User: My target is a bacterial HPt domain-containing protein, and my starting binder is an antibody Fv.

Target: MNALKWDREFAMEQAADDRELLQELLTIFKDSLQADVLLIEQGLEEESPSKVCSAAHSIKGASASLGIMGIKELALIIEEESRAGGLETARLKLPELQSLLHQVQNL

Starting design: VH: QVQLVQSGAEVKKPGASVKVSCKAFGYTSTRYAIHWVRQAPGQGLEWVGWIIFNSGKTRYAQKFQGRVTMTRDTSISTAYMELSRLRSDDTAVYYCARGPLLALFTMDSWGQGTMVTVSS VL: DIQMTQSPSSVSASVGDRVTIACQASQYSRYALNWYQQRPGKAPQLLIYAADILQSGVPSRFSGSGSGTDFTLTINSLQPEDFATYYCQQANGRPITFGGGTKLEIK

This is the structural model for those sequences.
């Protein structure tokens, strides 16, 4: 819960103060996050910094838009290293990202 | 590629109404917002309102309350803005812009603009 | 309403220069601050959203920073196509508002 650092008030504002719309956006975010985490896993297996970077950038944008700052911060770290061609941080941080994905499923 | 195409320029007299259309191409979902933003000659950008394309829910800037109506037709992927009781200071280019899924109030795609001229 | 004050209103610069443009919100504004570029006779185009996230396809010489009330757009190594008007926009409250614009002109 603290690891997500979710700004719920911001998320509600971004959903036009519509609780049903917020739930719809969260459902879509959960699916998008799951797909992008899988792309990071695949990029690590393929030794592809560009694939990891692209997926991390997508995660960063989606999480920022809903105020889920814990995921945004982690995605930023992964994106920065992979843009420079490195994959060590992504490998070390993947379990933490997967843990945050699991926490998001309970929202 | 997402594209927004607006209806053509309009010349109106004070007191009339105008209805501008904005057709979306390249979208497979109705889960986005359409914003309307105007720009008077030589001036900055002024937000008029938004419509959530899926639900039809709207919000208007207070300046336009009672004079603007935003609607949409999901079957032809088209949003509309109607502004009534036109005045000369309503002369502007009117843009539609899309707020995509997960970033509804970020305008990531813009129409070409529609010039509305109000003169006697 | 949250008022957005941009400064300067205009700036003259040369190709290759570094330029910063400031935007100040009248009230605390979280991360919902966007930057747009408008070339003469054209519709605006999104550059940066959520204060610091680069829109896809935007050159890396553009960057955004800030939170709260003070936000900055930075353009490193100006190119000829960067001479345009720049607008900030907030969406962290009601209604959505734009800054007054900053015109960037060739010296």
């Amino acid at each position: 819960m603290n690891a997500l650092k979710w700004d719920r008030e911001f998320a509600m504002e971004q959903a036009a103060d519509d609780r049903e719309l917020l739930q719809e956006l969260l459902t879509i975010f959960k699916d998008s996050l799951q797909a992008d985490v899988l792309l990071i896993e695949q990029g690590l297996e393929e030794e592809s910094p560009s694939k990891v970077c692209s997926a991390a950038h997508s995660i960063k944008g989606a999480s920022a838009s809903l105020g889920i700052m814990g995921i945004k911060e982690l995605a930023l770290i992964i994106e920065e290293e992979s843009r420079a061609g490195g994959l060590e941080t992504a490998r070390l941080k993947l379990p933490e990202l997967q843990s945050l994905l699991h926490q998001v499923q309970n929202l | 590629q997402v594209q927004l195409v607006q209806s053509g320029a309009e010349v109106k007299k004070p007191g009339a109404s105008v209805k501008v259309s904005c057709k979306a191409f390249g979208y497979t979902s109705t889960r986005y917002a359409i914003h309307w933003v105007r720009q008077a000659p030589g001036q900055g950008l002024e937000w008029v309102g938004w419509i959530i394309f899926n639900s039809g829910k709207t919000r208007y800037a207070q300046k336009f309350q009672g004079r603007v109506t935003m609607t949409r037709d999901t079957s032809i992927s088209t949003a509309y803005m109607e502004l009534s009781r036109l005045r000369s200071d309503d002369t502007a280019v009117y843009y539609c812009a899309r707020g995509p899924l997960l970033a509804l109030f970020t305008m990531d795609s813009w129409g070409q603009g529609t010039m509305v001229t109000v003169s006697s | 309403d949250i008022q957005m004050t941009q400064s300067p209103s205009s700036v003259s610069a040369s190709v290759g220069d570094r330029v910063t443009i400031a935007c100040q919100a009248s009230q605390y504004s979280r991360y919902a601050l966007n930057w747009y570029q408008q070339r003469p006779g054209k519709a605006p185009q999104l550059l940066i959203y959520a204060a610091d996230i680069l829109q896809s396809g935007v050159p890396s010489r553009f960057s955004g920073s800030g939170s709260g009330t003070d936000f900055t757009l930075t353009i490193n190594s100006l190119q000829p196509e960067d001479f345009a008007t720049y607008y900030c926009q907030q969406a962290n409250g009601r209604p959505i508002t734009f800054g007054g614009g900053t015109k960037l002109e060739i010296k």

How does this design sit on the target?

Model: All structures and binding outcomes here are computed, not measured. Numbering runs sequentially along each chain. Binder residues carry HC or LC, for heavy or light chain, and unprefixed residues are the target's.

The Fv covers a mostly helical surface. In CDR-H3, HC L101 and HC L102 lie against L25 and I28, while LC Y31 in CDR-L1 rests on F10 and M69. Salt bridges link HC R31 to E24, HC K57 to D18, LC R94 to D17, LC D52 to K72, and LC R30 to D7, E9 and E13.

User: What does HC A103F/LC S29I do?

Model: It gives a better predicted binder and becomes the best design so far. In CDR-H3, HC A103 only grazes S65, whereas phenylalanine lies across G61, A62 and S65. These small helix residues plausibly leave room for a ring. LC position 29, in CDR-L1, makes no lasting contact before or after, though nearby LC Y31 gains a hydrogen bond to the A64 backbone. The swaps come together, so neither can take the credit alone.

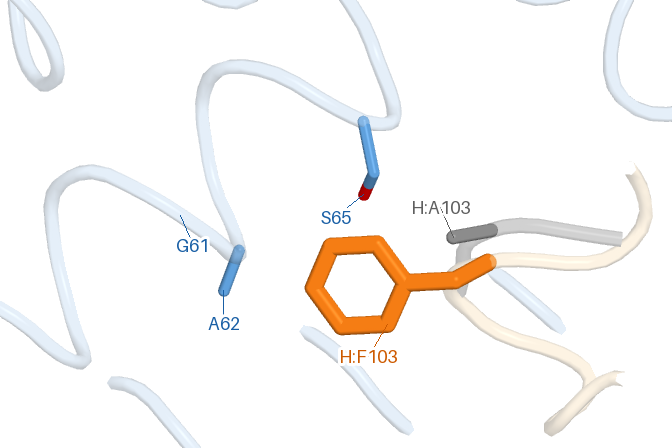
HC A103F beside G61, A62 and S65, with the old side chain gray, the new one orange and target residues blue. Each close-up shows one of several predicted models, with close polar atoms joined by dashes; the description keeps to bonds found in a majority of the models.

User: What about HC R31Y/LC Y31E?

Model: Predicted affinity is lower than for the best design so far. In CDR-H1, HC R31Y trades a salt bridge to E24 and contact with I28 for packing against L21 and E24. LC Y31E gains a salt bridge to K72 but gives up F10, M69 and A64, including the backbone hydrogen bond. The new charge pair may not repay the lost aromatic packing, though either swap could be responsible.

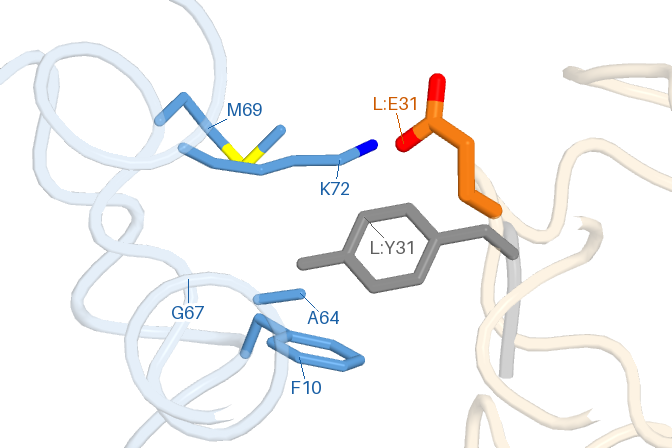
LC Y31E with target F10, A64, M69 and K72.

User: How does HC F105G fare?

Model: This design is a better predicted binder, and the swap is carried forward. The CDR-H3 phenylalanine leans on Q14, while glycine makes no stable contact. Elsewhere, HC I52 now meets L21, and HC R59 settles against A16 and hydrogen-bonds to its backbone. Removing the ring may let CDR-H2 sit closer to the target.

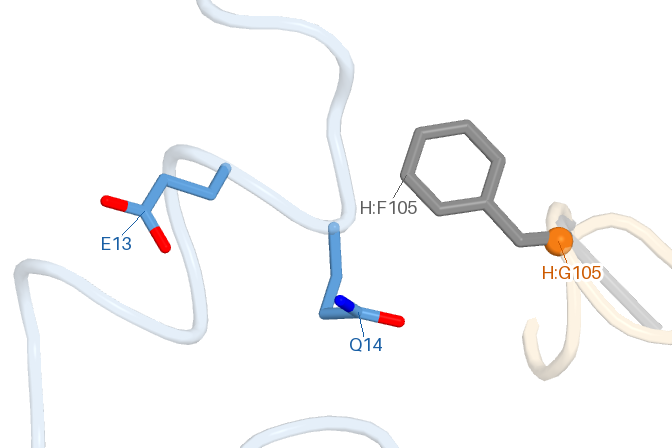
HC F105G near target E13 and Q14.

User: And LC R94Y?

Model: Predicted affinity is about the same, so the swap is not kept. This CDR-L3 position exchanges its salt bridge with D17 for contact with A16. HC R59 stops resting on A16, and LC R30 and LC N92 lose their polar links to E13. The contacts do not explain why these losses cost so little.

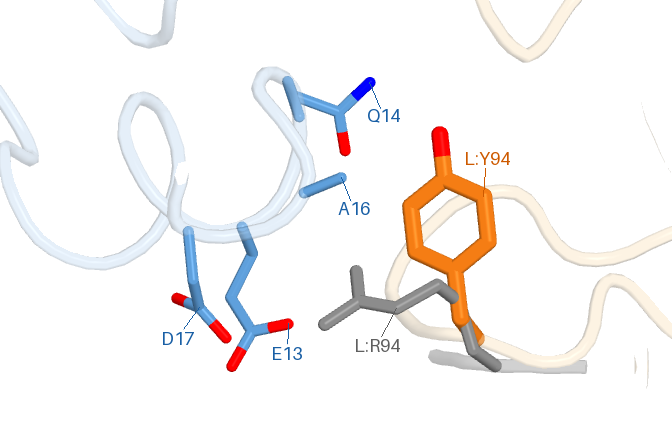
LC R94Y among target E13, Q14, A16 and D17.

User: What happens with HC R59K/LC I53R?

Model: It is a much poorer predicted binder. In CDR-H2, lysine loses the hold that HC R59 has on A16. In CDR-L2, LC I53 lies against K60; the arginine replacing it hydrogen-bonds to H57 and touches G61, but brings positive charge close to K60. Repulsion and the lost A16 contact are both plausible causes.

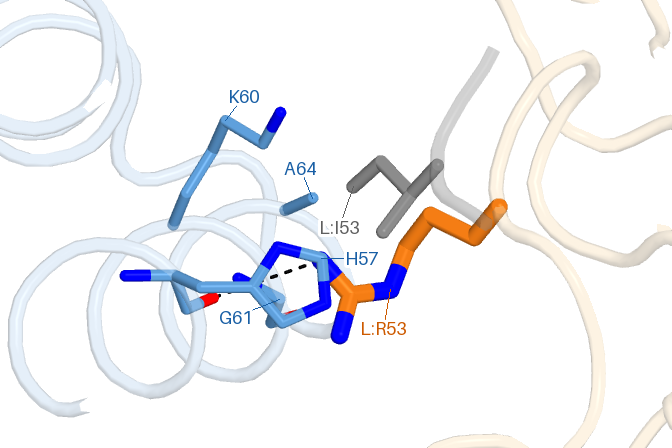
LC I53R beside target H57, K60 and G61.

User: What does HC L101V change?

Model: Predicted affinity is far lower. The CDR-H3 leucine spans L21, E24, L25 and I28 along one helix face, and valine reaches only I28. HC N54 also loses its hydrogen bond to E24, and HC R59 lets go of A16. Valine is hydrophobic too, but it appears too short for this surface.

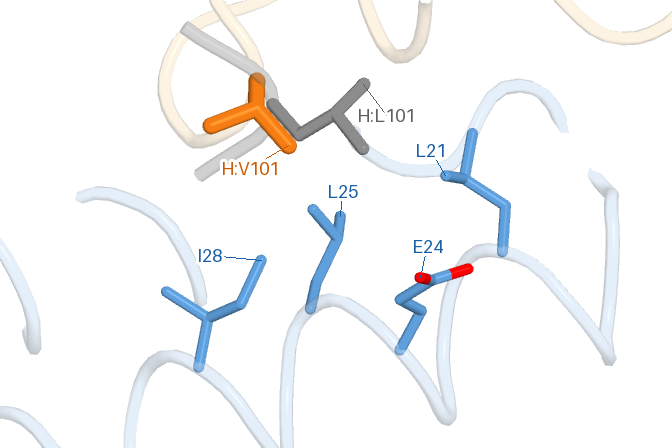
HC L101V facing target L21, E24, L25 and I28.

User: And HC L102D?

Model: That makes a far poorer predicted binder. In the best design so far, this CDR-H3 leucine nestles among I28, F29, A62 and L66. Aspartate keeps the backbone hydrogen bond to S65, but of those hydrophobic partners it retains only A62. A carboxylate probably pays to shed water here, with no opposite charge to compensate.

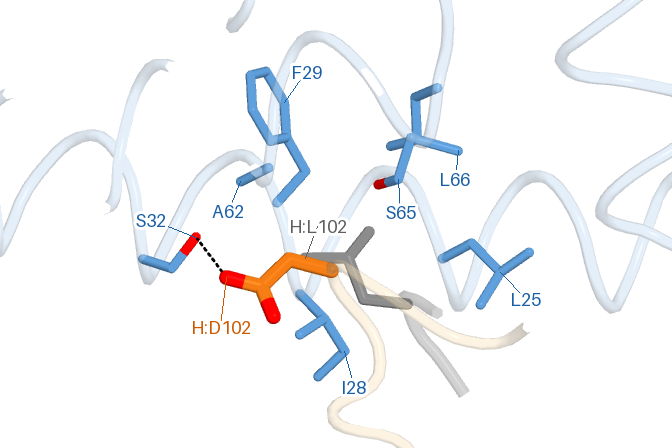
HC L102D with target I28, F29, A62, S65 and L66.

User: How about HC R31N/HC N54H?

Model: Predicted affinity is essentially unchanged, and neither swap is retained. Asparagine at HC position 31 loses the E24 salt bridge but stays against I28. In CDR-H2, histidine preserves the hydrogen bond that HC N54 makes to E24. The salt bridge therefore seems dispensable, at least in this pairing.

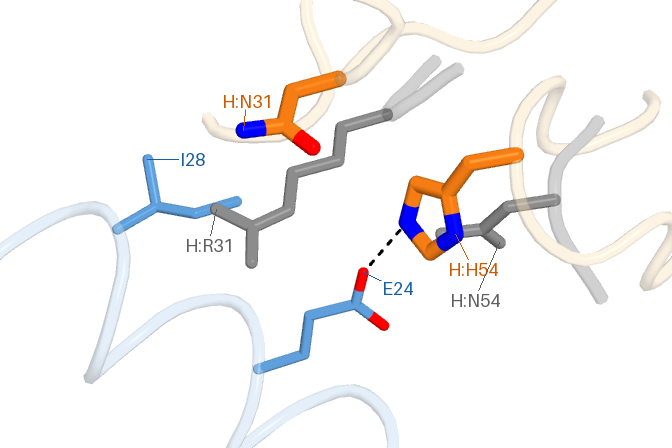
HC R31N/HC N54H near target E24 and I28.

User: What comes of HC R59P?

Model: The design is a poorer predicted binder. Proline neither touches A16 nor can donate a hydrogen bond to its backbone, and the bond from HC N54 to E24 also disappears. Lysine loses A16 as well, which suggests that arginine's reach and hydrogen-bonding group suit this spot. Proline may additionally strain CDR-H2.

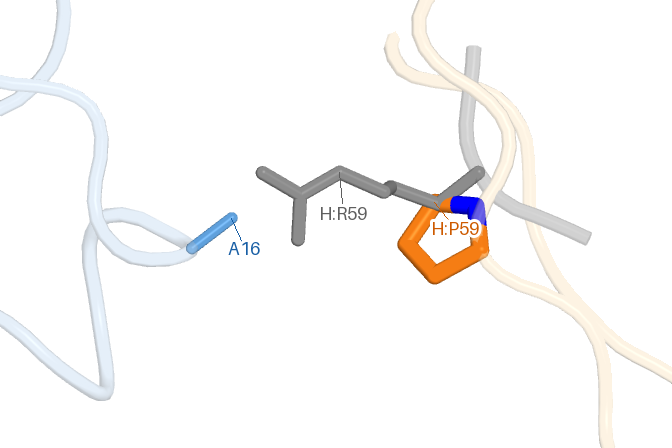
HC R59P beside target A16.

User: And HC R31S?

Model: Predicted affinity is lower. Serine holds neither E24 nor I28, and HC I52 slips off L21. Since the asparagine design keeps I28 and holds level, reaching I28 may matter more than carrying a charge. That comparison is tentative, because the asparagine comes with a second swap.

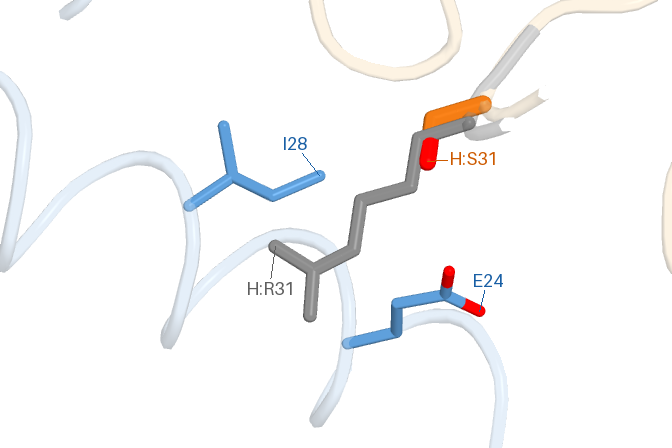
HC R31S with target E24 and I28.

User: What is the effect of LC L33V?

Model: It is a comparable predicted binder, so the leucine stays. Neither side chain at this CDR-L1 position engages the target, and the smaller one appears to be accommodated without disturbing the interface.

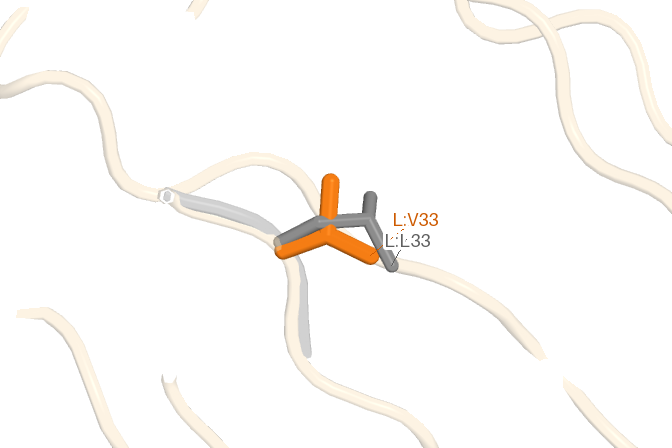
LC L33V, with no target residue close enough to draw.

User: How does LC Y49K/LC I53W compare?

Model: This pair makes a poorer predicted binder. The framework residue LC Y49 rests against G61, a contact that lysine does not keep. Tryptophan at LC position 53 leaves K60 for H57 and G61, hydrogen-bonding to H57. Meanwhile, LC L54 loses its backbone hydrogen bond to H57, and HC F103 loses A62. The missing tyrosine, crowding by the larger ring, or both could account for the result.

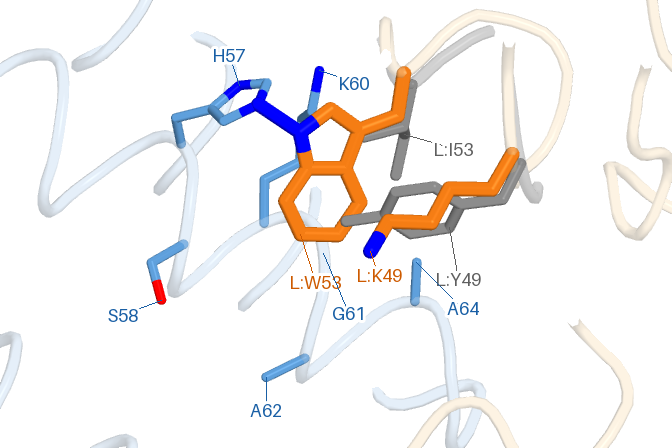
LC Y49K/LC I53W alongside target H57, K60, G61 and A62.

User: What about HC G99A?

Model: Predicted affinity is higher, making this the best design so far. Neither glycine nor alanine at this CDR-H3 position has a lasting target contact, so the contacts do not explain the gain. One possibility is that alanine, with its more restricted backbone, steadies the loop in its bound shape.

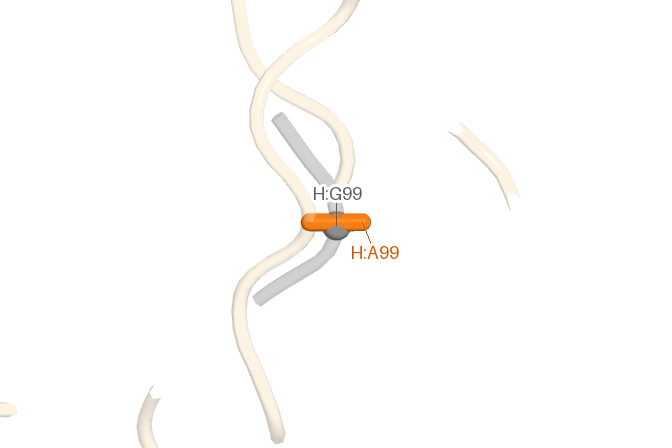
HC G99A, with no target residue near enough to show.

User: And HC L101K on that design?

Model: It is a much poorer predicted binder. Lysine keeps I28 but loses leucine's contacts with L21, E24 and L25, and neighbouring HC L102 loses L66. No salt bridge to E24 appears in return. Length alone seems insufficient, probably because this mostly nonpolar patch is a poor home for a charged tip.

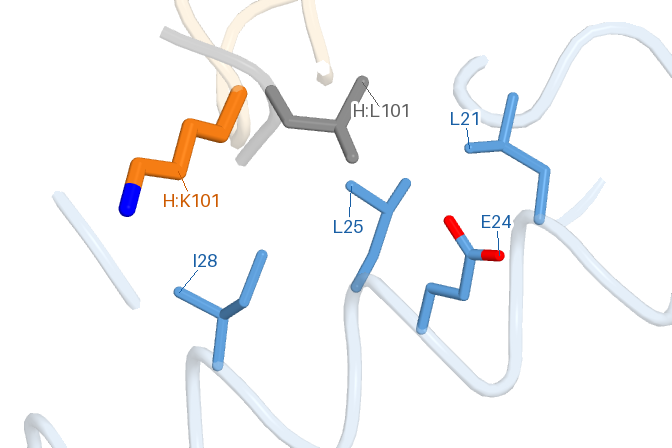
HC L101K against target L21, E24, L25 and I28.

User: What does HC K57R/LC A91V do?

Model: Predicted affinity holds level, and the pair is not carried forward. In CDR-H2, arginine forms the same salt bridges to D18 and E20 as HC K57. In CDR-L3, LC position 91 hydrogen-bonds to Q14 through its backbone, which valine can do just as alanine does. Each swap seems to preserve the feature its position uses.

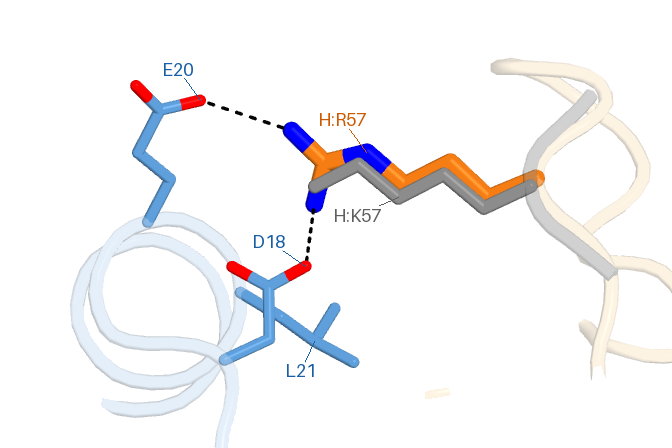
HC K57R near target D18, E20 and L21.

User: How about HC R59M/HC L102V?

Model: Predicted affinity is much lower. Methionine loses both the packing and the hydrogen bond that HC R59 makes with A16. Valine at HC position 102 keeps the backbone bond to S65 but no longer fills the space among I28, F29, A62 and L66. Both losses echo earlier designs at these positions, though their shares cannot be separated here.

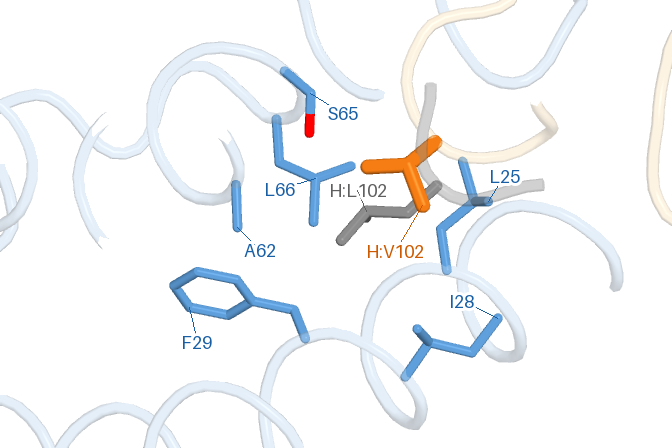
HC L102V among target I28, F29, A62, S65 and L66.

User: What does HC L101V do with HC G99A in place?

Model: The result is again a far poorer predicted binder. Where leucine covers L21, E24, L25 and I28, valine merely brushes L25 and I28. HC I52 loses L21, and HC N54 loses its bond to E24. The same outcome in both backgrounds supports the inference that this position needs leucine's reach.

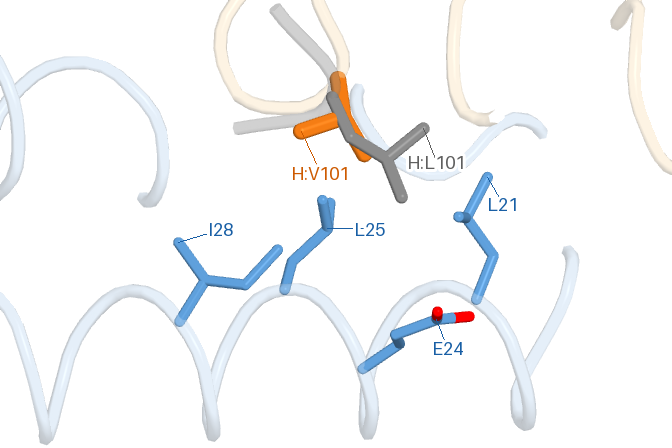
HC L101V beside target L21, E24, L25 and I28.

User: And LC N92T?

Model: There is no clear change in predicted affinity, so the asparagine stays. In CDR-L3, LC N92 hydrogen-bonds to E13, whereas threonine only skims E13 and Q14. LC R94 also loses its salt bridge to D17. As with LC R94Y, these polar links seem to add little, perhaps because water can replace them.

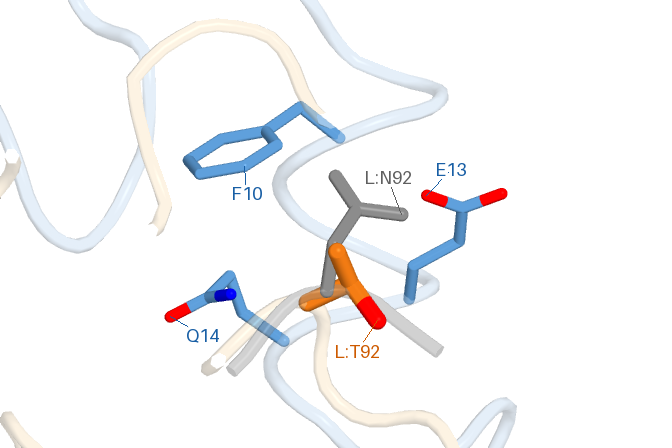
LC N92T with target F10, E13 and Q14.

User: Which design is best overall?

Model: It is the one carrying HC G99A/HC A103F/HC F105G/LC S29I. It is a far better predicted binder than the start, and its interface is modelled with confidence.

Its sequence: VH: QVQLVQSGAEVKKPGASVKVSCKAFGYTSTRYAIHWVRQAPGQGLEWVGWIIFNSGKTRYAQKFQGRVTMTRDTSISTAYMELSRLRSDDTAVYYCARAPLLFLGTMDSWGQGTMVTVSS VL: DIQMTQSPSSVSASVGDRVTIACQASQYIRYALNWYQQRPGKAPQLLIYAADILQSGVPSRFSGSGSGTDFTLTINSLQPEDFATYYCQQANGRPITFGGGTKLEIK

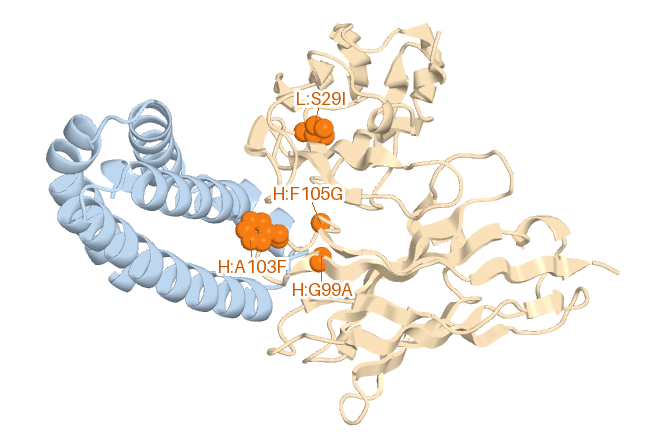
The whole final complex, with the target pale blue, the binder pale orange and side chains that differ from the start as orange spheres.

User: So what does this target want from a binder?

Model: The predictions favor a hydrophobic CDR-H3, with leucine at HC position 101 along L21, L25 and I28, and leucine at HC position 102 among I28, F29, A62 and L66. Every design that shortens either or gives it a charge has far lower predicted affinity. Nearby, the predictions prefer alanine at HC position 99 and glycine at HC position 105, although neither holds the target directly. They also favor HC F103 over G61, A62 and S65, though it is only assessed together with LC I29.

Around that core, they favor arginine at HC position 59 for the A16 backbone, and a side chain at HC position 31 that reaches I28. Paired swaps suggest, less firmly, keeping the rings of LC Y31 and LC Y49 and avoiding bulk or positive charge at LC position 53, beside K60. There is more freedom at the acidic edge: lysine or arginine appears to serve at HC position 57, and the CDR-L3 links to E13 and D17 can go with little change in predicted affinity.